Designing a small helical binder for a viral tail protein

A phenylalanine on a strand, flanked by an isoleucine and a leucine, was the most distinctive residue of this binding site. The target was a tail protein from a viral metagenome, possibly just one domain of it, and the binder was a 67-residue minibinder with three helices. Every structure and effect reported here came from computational prediction, not from measurement.

Target sequence: MASPTFSKAGVTTLTFSDGESFPITRTDSKRQLRGIAMGGSIKILTLSSNQEQYIDLIFNQLTSTDITNIKAFLDDANINWSANTFTYTDSESNTFTVRFWNDALIYNRIFLNLYAVSIRLRVET

Starting binder: SEDEEEQALFEALLKEMGREAFSREMNRLIAEYLGGNPNPSVEEYFAAARAAFLQILEAFRRRKRAQ

The predicted pose of the binder on its target:
Amino acid sequence: MASPTFSKAGVTTLTFSDGESFPITRTDSKRQLRGIAMGGSIKILTLSSNQEQYIDLIFNQLTSTDITNIKAFLDDANINWSANTFTYTDSESNTFTVRFWNDALIYNRIFLNLYAVSIRLRVET
Amino acid sequence: SEDEEEQALFEALLKEMGREAFSREMNRLIAEYLGGNPNPSVEEYFAAARAAFLQILEAFRRRKRAQ
């Protein structure tokens, strides 16, 4: 099993080496768009004629360094939180073109140097 | 200090248990705390993860005390 990653050309790849990904892919038949400005200019999603797809990830064994690296990835100008797409590769080597879809990075310190993170991705096709 | 003792305790736990076994036990206990809920909220997940960790840590503390 491979470590899941977030990647984009010209951006340092984010690798989740210690945690297992728990992706939950949900098909939302409601075509409601949440147009949320994150970190600057907004590009409103074009609603799918049929479905919107989301992947929900929870990692529960991250270090403080992992949190810093996630923030650095999101802050990279080529990502800029929800503004640009990137590639999510899961532990089975499936790839998805996605955007970060939380309003903020949501993480919880369980213990010293042990964090849980919840990440929602929107699948772009 | 307390922070140094707690970090040393967690590091000792990981060293004795192994990262893979710790991960399996965390995920097992999280599932138990969630009670089979197929769609837990983020808050429910975080609470389950905290409870799972504290349970593992407490079991480790008891074992070390008995030695």

That phenylalanine was the target's Phe111, which formed a hydrophobic patch with Ile110, Leu112 and Leu114. Target loops also supplied the polar residues Asp18, Ser21, Asn60 and Gln61. In the starting model, the binder's first helix met Phe111 and Leu114, and its second formed hydrogen bonds with Asn60 and Gln61. The third lay across the target's strands, reaching Ile58, Ser118 and the stretch from Ile106 to Phe111.

A script chose the replacements. Each design was made from the current lead, meaning the best design up to that point, and was compared with it.

1. L57F, in the third helix, was flagged as a predicted gain in affinity. The binder's Leu57 had rested against the target's Phe111, and the new phenylalanine kept the same partner. An aromatic ring offers a broader, flatter surface than leucine, which probably made it a better match for the target's ring. The binder's Asp3 also picked up a contact with the target's Leu112. This design became the current lead.

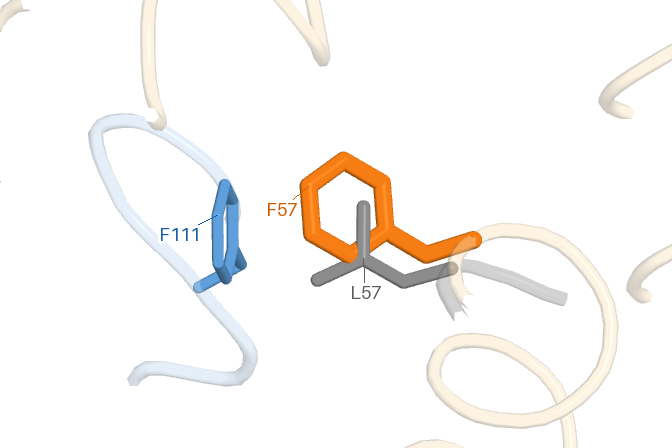
L57F beside the target's Phe111, with the old side chain in gray, the new one in orange and target residues in blue. Only one of the repeated predictions is pictured each time, with dashes for its possible hydrogen bonds; only those that persist from model to model count as bonds in the text.

2. F22L, in the second helix, lost to the current lead on predicted binding. The binder's Phe22 had lain against the target's Gln61, whereas leucine only grazed it. The binder's Ser23 gained some packing with Gln61, but its Asp3 lost touch with the target's Leu112. A ring can cover the flat amide of a glutamine, and the smaller leucine seemed unable to do the same job. Phe22 stayed.

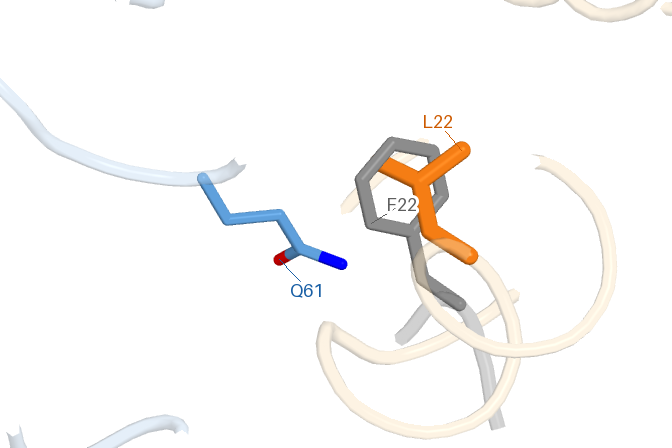
F22L and the target's Gln61.

3. With N27Q in the second helix and Y45T in the third, predicted binding decreased. The binder's Asn27 had made a hydrogen bond to the target's Asn60, and the longer glutamine leaned on the target's Ser21 instead. Threonine at position 45 still touched the target's Ile58, as tyrosine had, but with a much smaller side chain. Either the missing bond or the reduced surface could have been responsible, and the pair was dropped.

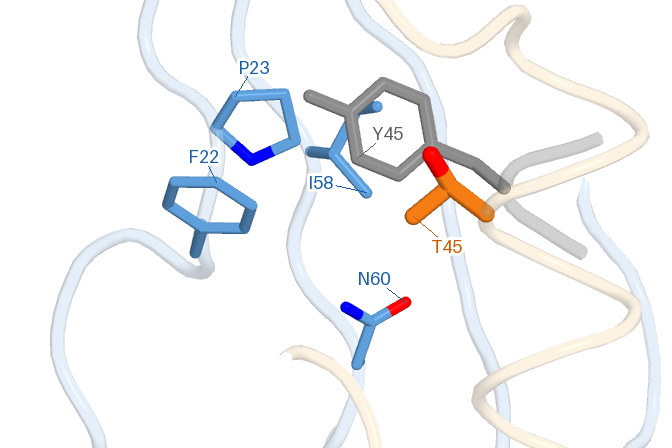
Y45T with the target's Phe22, Pro23, Ile58 and Asn60.

4. E2D, at the start of the first helix, registered as making little difference to predicted affinity. Neither glutamate nor aspartate had a lasting contact with the target. Shortening a side chain away from the interface while keeping its charge gave the target little to respond to, and the current lead stood.

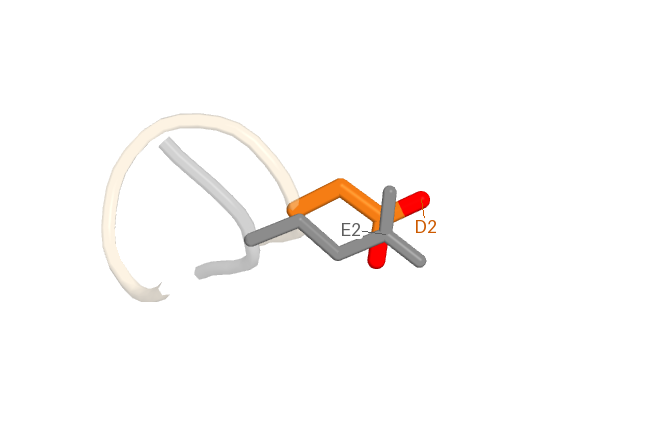
E2D, with no target residue close enough to be drawn.

5. M26N, in the second helix, roughly tied with the current lead on predicted binding. Methionine had only brushed the target's Asn60 and Gln61, and asparagine did the same. Elsewhere, the binder's Tyr45 gained a hydrogen bond to the target's Ser21, with no evident benefit. Trading one loosely engaged side chain for another apparently cost little, and the replacement was not kept.

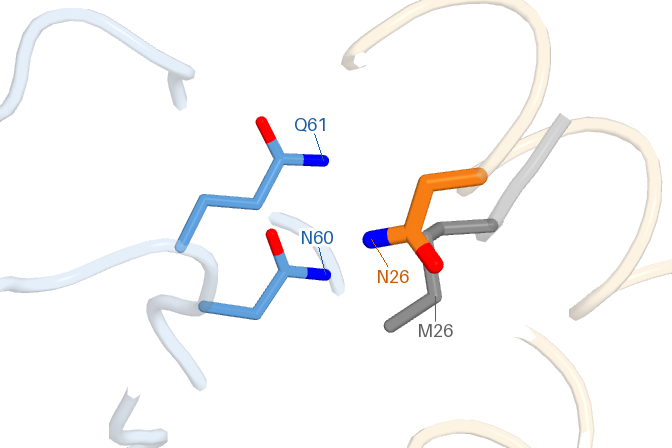
M26N near the target's Asn60 and Gln61.

6. For F10L, in the first helix, the computed change in binding was a decrease. The binder's Phe10 had spanned the target's Phe111 and Leu114, while leucine reached only Phe111. Both side chains are hydrophobic, so the likely problem was size, with the smaller one leaving part of the patch uncovered. Phe10 remained.

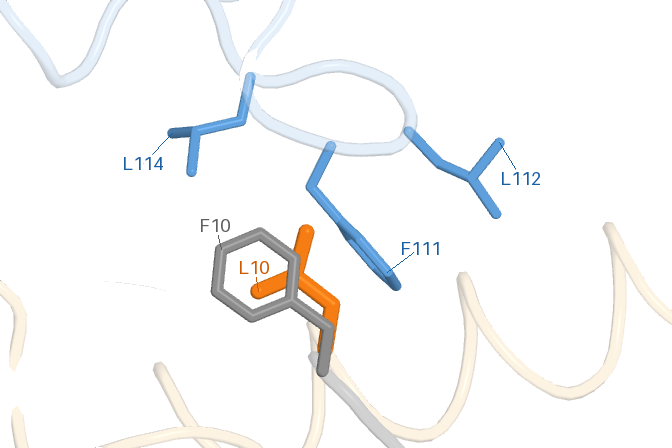
F10L with the target's Phe111, Leu112 and Leu114.

7. E6I, also in the first helix, came back as a predicted loss of affinity. The binder's Glu6 had sat against the target's Phe111, but with isoleucine the binder could not be placed reliably, so there were no new contacts to interpret. Isoleucine might look like a natural neighbor for phenylalanine, yet this position may have been exposed enough to prefer a charged side chain. The design was set aside.

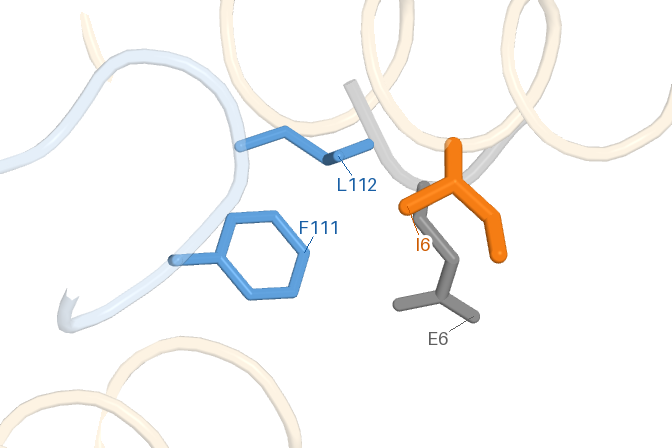
E6I near the target's Phe111 and Leu112.

8. R19A in the second helix and F53Y in the third, set against the current lead, fell far behind in predicted binding. The binder's Arg19 had formed a salt bridge with the target's Asp18, and its Phe53 had nestled among the target's Ile110, Phe111 and Leu114. The variant gave no trustworthy bound structure. Alanine cannot form a salt bridge, and tyrosine would bring a hydroxyl into greasy surroundings, but the two possible costs could not be separated. Neither replacement was kept.

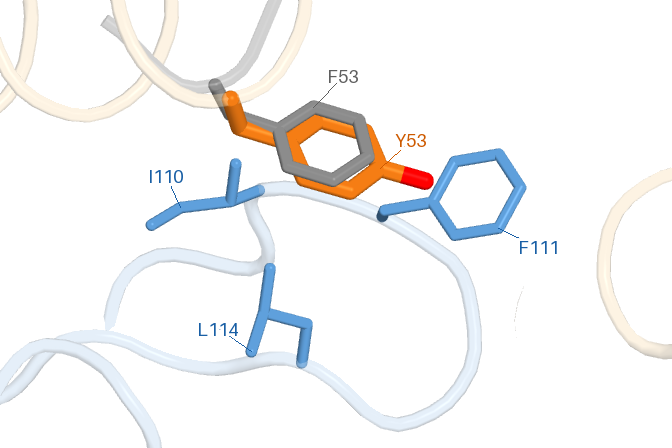
F53Y with the target's Ile110, Phe111 and Leu114.

9. With D3E in the first helix and A21G in the second, predicted binding was essentially unchanged. Glutamate touched the target's Leu112 just as aspartate had, and position 21 stayed clear of the target as either alanine or glycine. The binder's Phe22 added a contact with the target's Leu114. The interface kept much the same chemistry, which fit the flat result, and the current lead was retained.

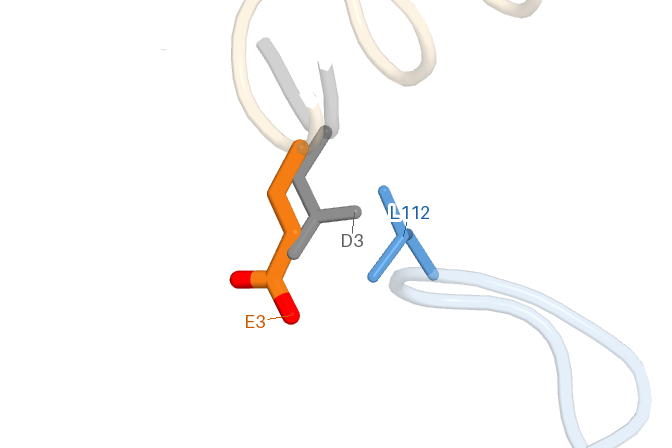
D3E beside the target's Leu112.

10. F10W, in the first helix, was marked as about neutral for predicted affinity. Like phenylalanine, tryptophan covered the target's Phe111 and Leu114, and it added a hydrogen bond to the backbone of the target's Leu112. The binder's Asp3, however, lost its contact with that leucine. Together with F10L, this suggested that position 10 needed enough bulk to reach Leu114 and that either ring supplied it. Phe10 was left in place.

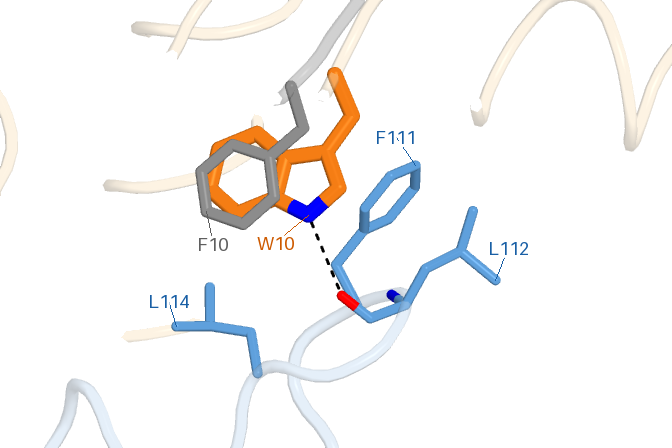
F10W with the target's Phe111, Leu112 and Leu114.

11. D3E in the first helix and R50K in the third beat the current lead on predicted binding. Position 3 again kept its contact with the target's Leu112. The binder's Arg50 had made a hydrogen bond to the target's Asn108, whereas lysine lay against the target's Ile110, where its hydrocarbon stem could cover nonpolar surface. D3E had done little when paired with A21G, which hinted that lysine mattered more, although R50K was not tested alone. Both replacements entered the current lead.

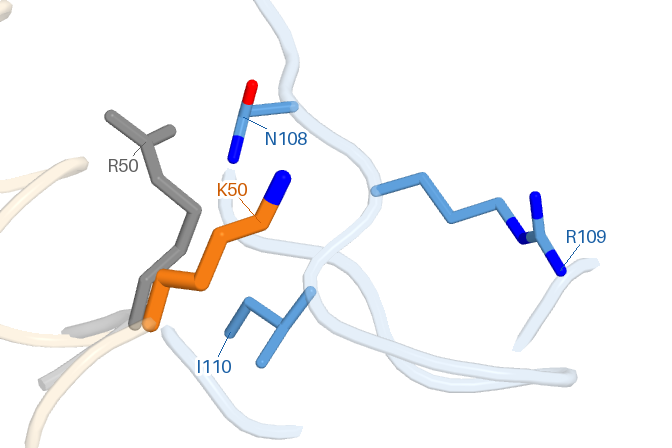
R50K with the target's Asn108, Arg109 and Ile110.

12. For R19H and S23Y, both in the second helix, modelled binding went down. Histidine made hydrogen bonds to the target's Asp18 and Gln61, but the salt bridge from arginine to Asp18 was gone. Tyrosine pressed against Gln61 where serine had made a hydrogen bond, and the binder's Phe22 lost its own contact with that glutamine. A weaker charge attraction and crowding around Gln61 were both plausible causes. The pair was discarded.

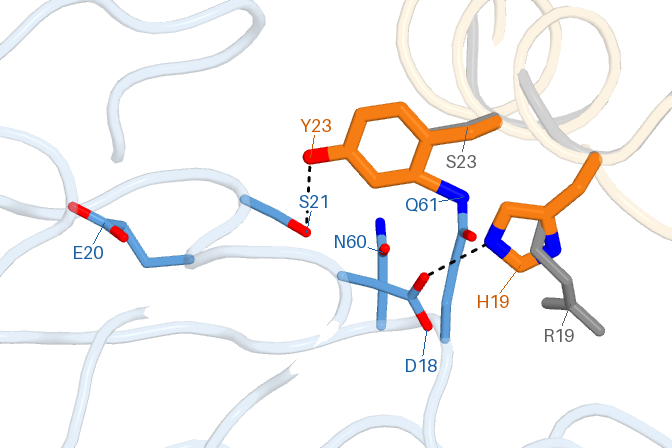
S23Y and R19H, with the old binder laid onto the new pose, near the target's Asp18, Glu20, Ser21, Asn60 and Gln61.

13. Y45N, in the third helix, showed no clear shift in predicted affinity. In the current lead, the binder's Tyr45 touched the target's Phe22, Ile58 and Asn60 and made a hydrogen bond to Asn60. Asparagine kept that bond and the Ile58 contact. Meanwhile, the binder's Met26 settled against Gln61 and its Ile30 and Ala49 against Asn60, while its Phe22 lost Gln61 and its Asn27 lost the bond to Asn60. These shifts may have balanced out, so a ring did not appear essential here. Tyr45 nevertheless stayed.

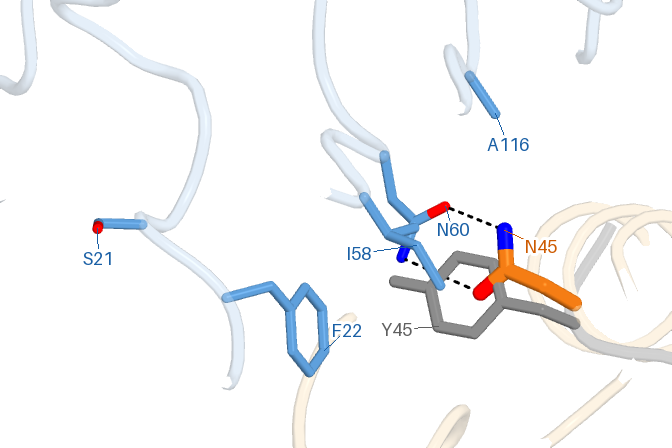
Y45N with the target's Ser21, Phe22, Ile58, Asn60 and Ala116.

14. F53R, in the third helix, trailed the current lead by a wide margin in predicted binding. The binder's Phe53 had fitted against the target's Ile110, Phe111 and Leu114, and with arginine no dependable binding arrangement emerged. Burying a charge among such side chains is costly because they cannot replace the water it gives up. This single replacement pointed to position 53 as a hydrophobic anchor, in keeping with the earlier design containing F53Y. Phe53 was retained.

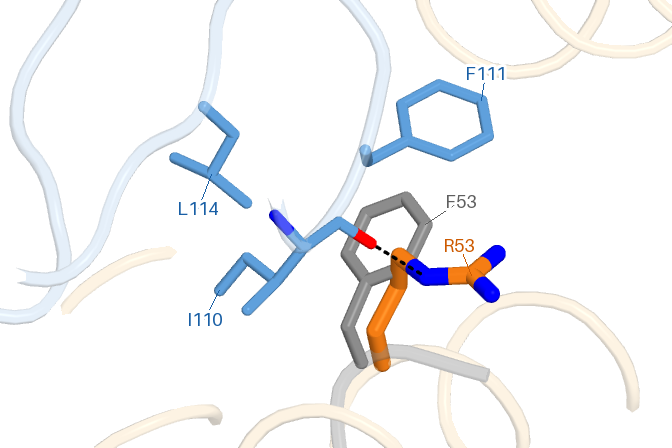
F53R with the target's Ile110, Phe111 and Leu114.

15. With M26W in the second helix and L54D in the third, predicted binding increased by a large amount. Where methionine had skimmed the target's Asn60 and Gln61, tryptophan lay against both and also reached Ile110 and Leu114, linking the polar loop to the hydrophobic patch. Position 54 had no persistent target contact before or after. The binder's Gln7 also met the target's Leu112, and its Arg19 gained hydrogen bonds with Gln61 involving each residue's backbone. The contacts made tryptophan the likelier cause, though no design isolated it. Both replacements were carried into the current lead.

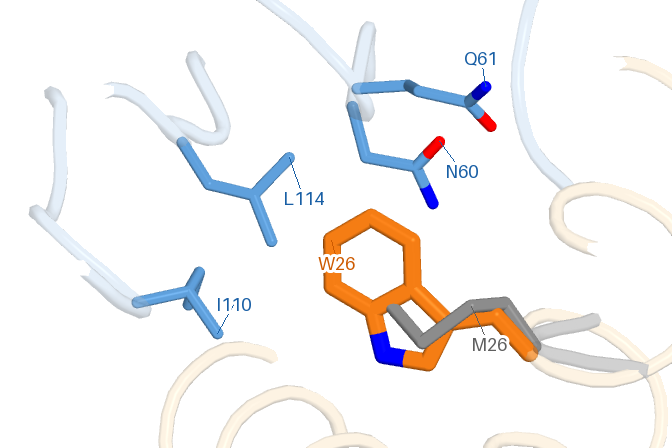
M26W with the target's Asn60, Gln61, Ile110 and Leu114.

16. F22K, in the second helix, was flagged for a large predicted loss of affinity. Lysine formed a hydrogen bond to the target's Gln61 in place of the ring's packing, while the binder's Arg19 lost both its hydrogen bonding and its packing with that glutamine. As with F22L, the flat aromatic surface appeared hard to replace, and a positive charge near Arg19 may have added to the disruption. The current lead kept Phe22.

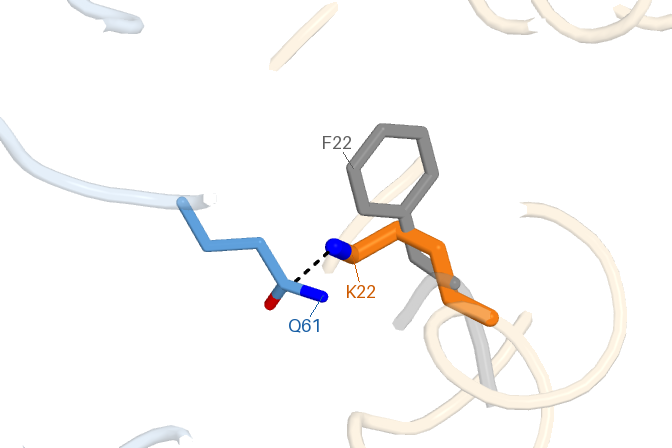
F22K and the target's Gln61.

17. R19Y in the second helix and A49V in the third left the current lead far ahead on predicted binding. Tyrosine held on to none of arginine's contacts with the target's Asp18 and Gln61. Valine met the target's Ile110 more fully than alanine had, but the whole binder shifted. Its Phe46 gained the target's Val117, while its Gln7, Phe10 and Phe22 lost Leu112, Leu114 and Gln61, respectively. Losing the arginine or wedging in the valine could each have moved the binder, and neither replacement was kept.

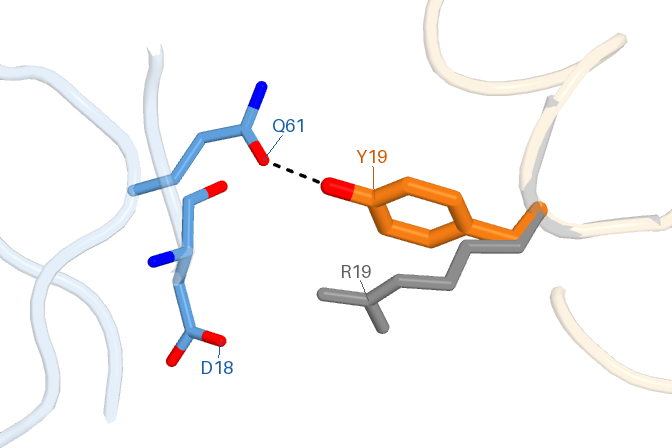
R19Y, with the old binder laid onto the new pose, near the target's Asp18 and Gln61.

18. For F57I, in the third helix, computed binding declined. Phenylalanine had rested on the target's Phe111, but isoleucine made no consistent contact with the target. The binder's Asn27 and Tyr45 also lost their hydrogen bonds to the target's Ser21. Leucine and isoleucine had now both fared worse than phenylalanine here, suggesting that the ring's reach and shape mattered beyond simple hydrophobicity. Phe57 stayed.

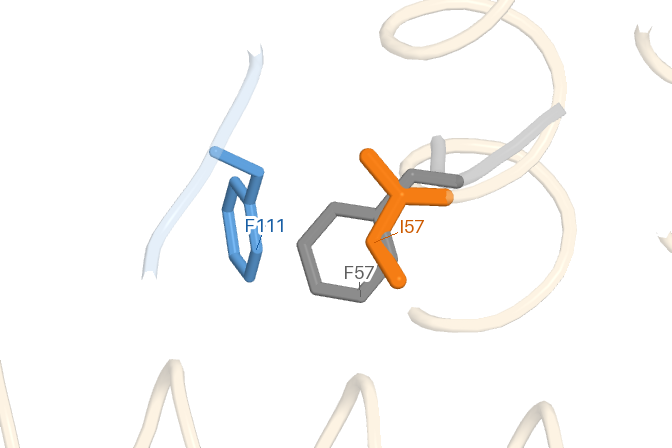
F57I beside the target's Phe111.

19. E6D, in the first helix, registered as roughly neutral for predicted affinity. In the current lead, the binder's Glu6 only lightly touched the target's Phe111 and Leu112. Aspartate sat more closely against Phe111, while the binder's Gln7 lost Leu112. Read alongside E6I, this suggested that an acidic residue of either length suited the position. The current lead was unchanged.

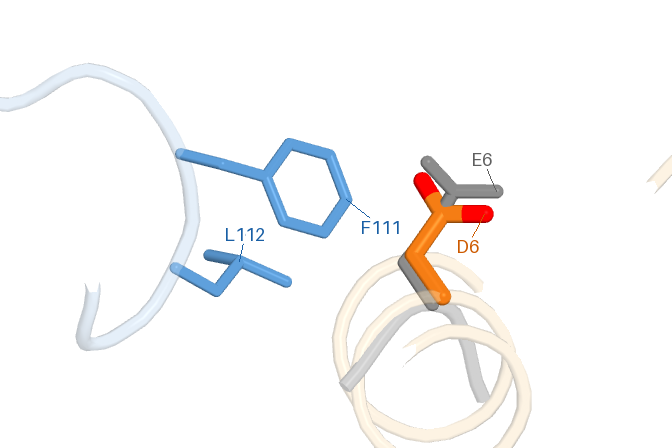
E6D near the target's Phe111 and Leu112.

The best design overall was number 15, which carried D3E, M26W, R50K, L54D and L57F. It was predicted to bind far better than the starting binder, and its interface was modelled with confidence.

Final binder: SEEEEEQALFEALLKEMGREAFSREWNRLIAEYLGGNPNPSVEEYFAAAKAAFDQIFEAFRRRKRAQ

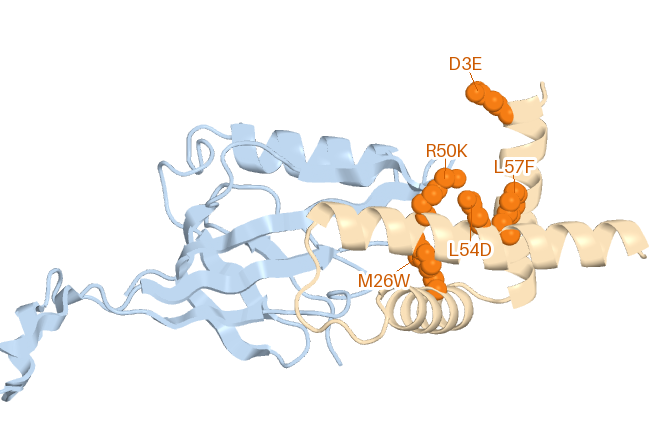
The whole final complex, with the target in pale blue, the binder in pale orange and the side chains that differ from the start as orange spheres.

The predictions favored aromatic cover for the target's Ile110, Phe111 and Leu114. That meant phenylalanine at binder positions 53 and 57, and phenylalanine or tryptophan at 10. The largest predicted gain came in the design with tryptophan at 26, which bridged this patch to the target's Asn60 and Gln61. Lysine at 50, lying along the target's Ile110, was part of another improved design. The binder's Phe46 and Val42 covered the neighboring strands, but they were never varied, so their importance remained untested.

On the polar side, the predictions favored phenylalanine at binder position 22 against the target's Gln61, and arginine at 19 to engage Asp18 and Gln61. Serine at 23 and asparagine at 27 supplied hydrogen bonds to the target's loops. Every design that replaced Arg19, Ser23 or Asn27 fared worse, though always with a second replacement present. Position 45 accepted tyrosine or asparagine, both of which bonded to the target's Asn60, and position 6 accepted either acidic residue.

The replacements to avoid, by these predictions, were a positive charge at binder position 22 or 53, a smaller aliphatic side chain in place of the ring at 10, 22 or 57, and isoleucine at 6.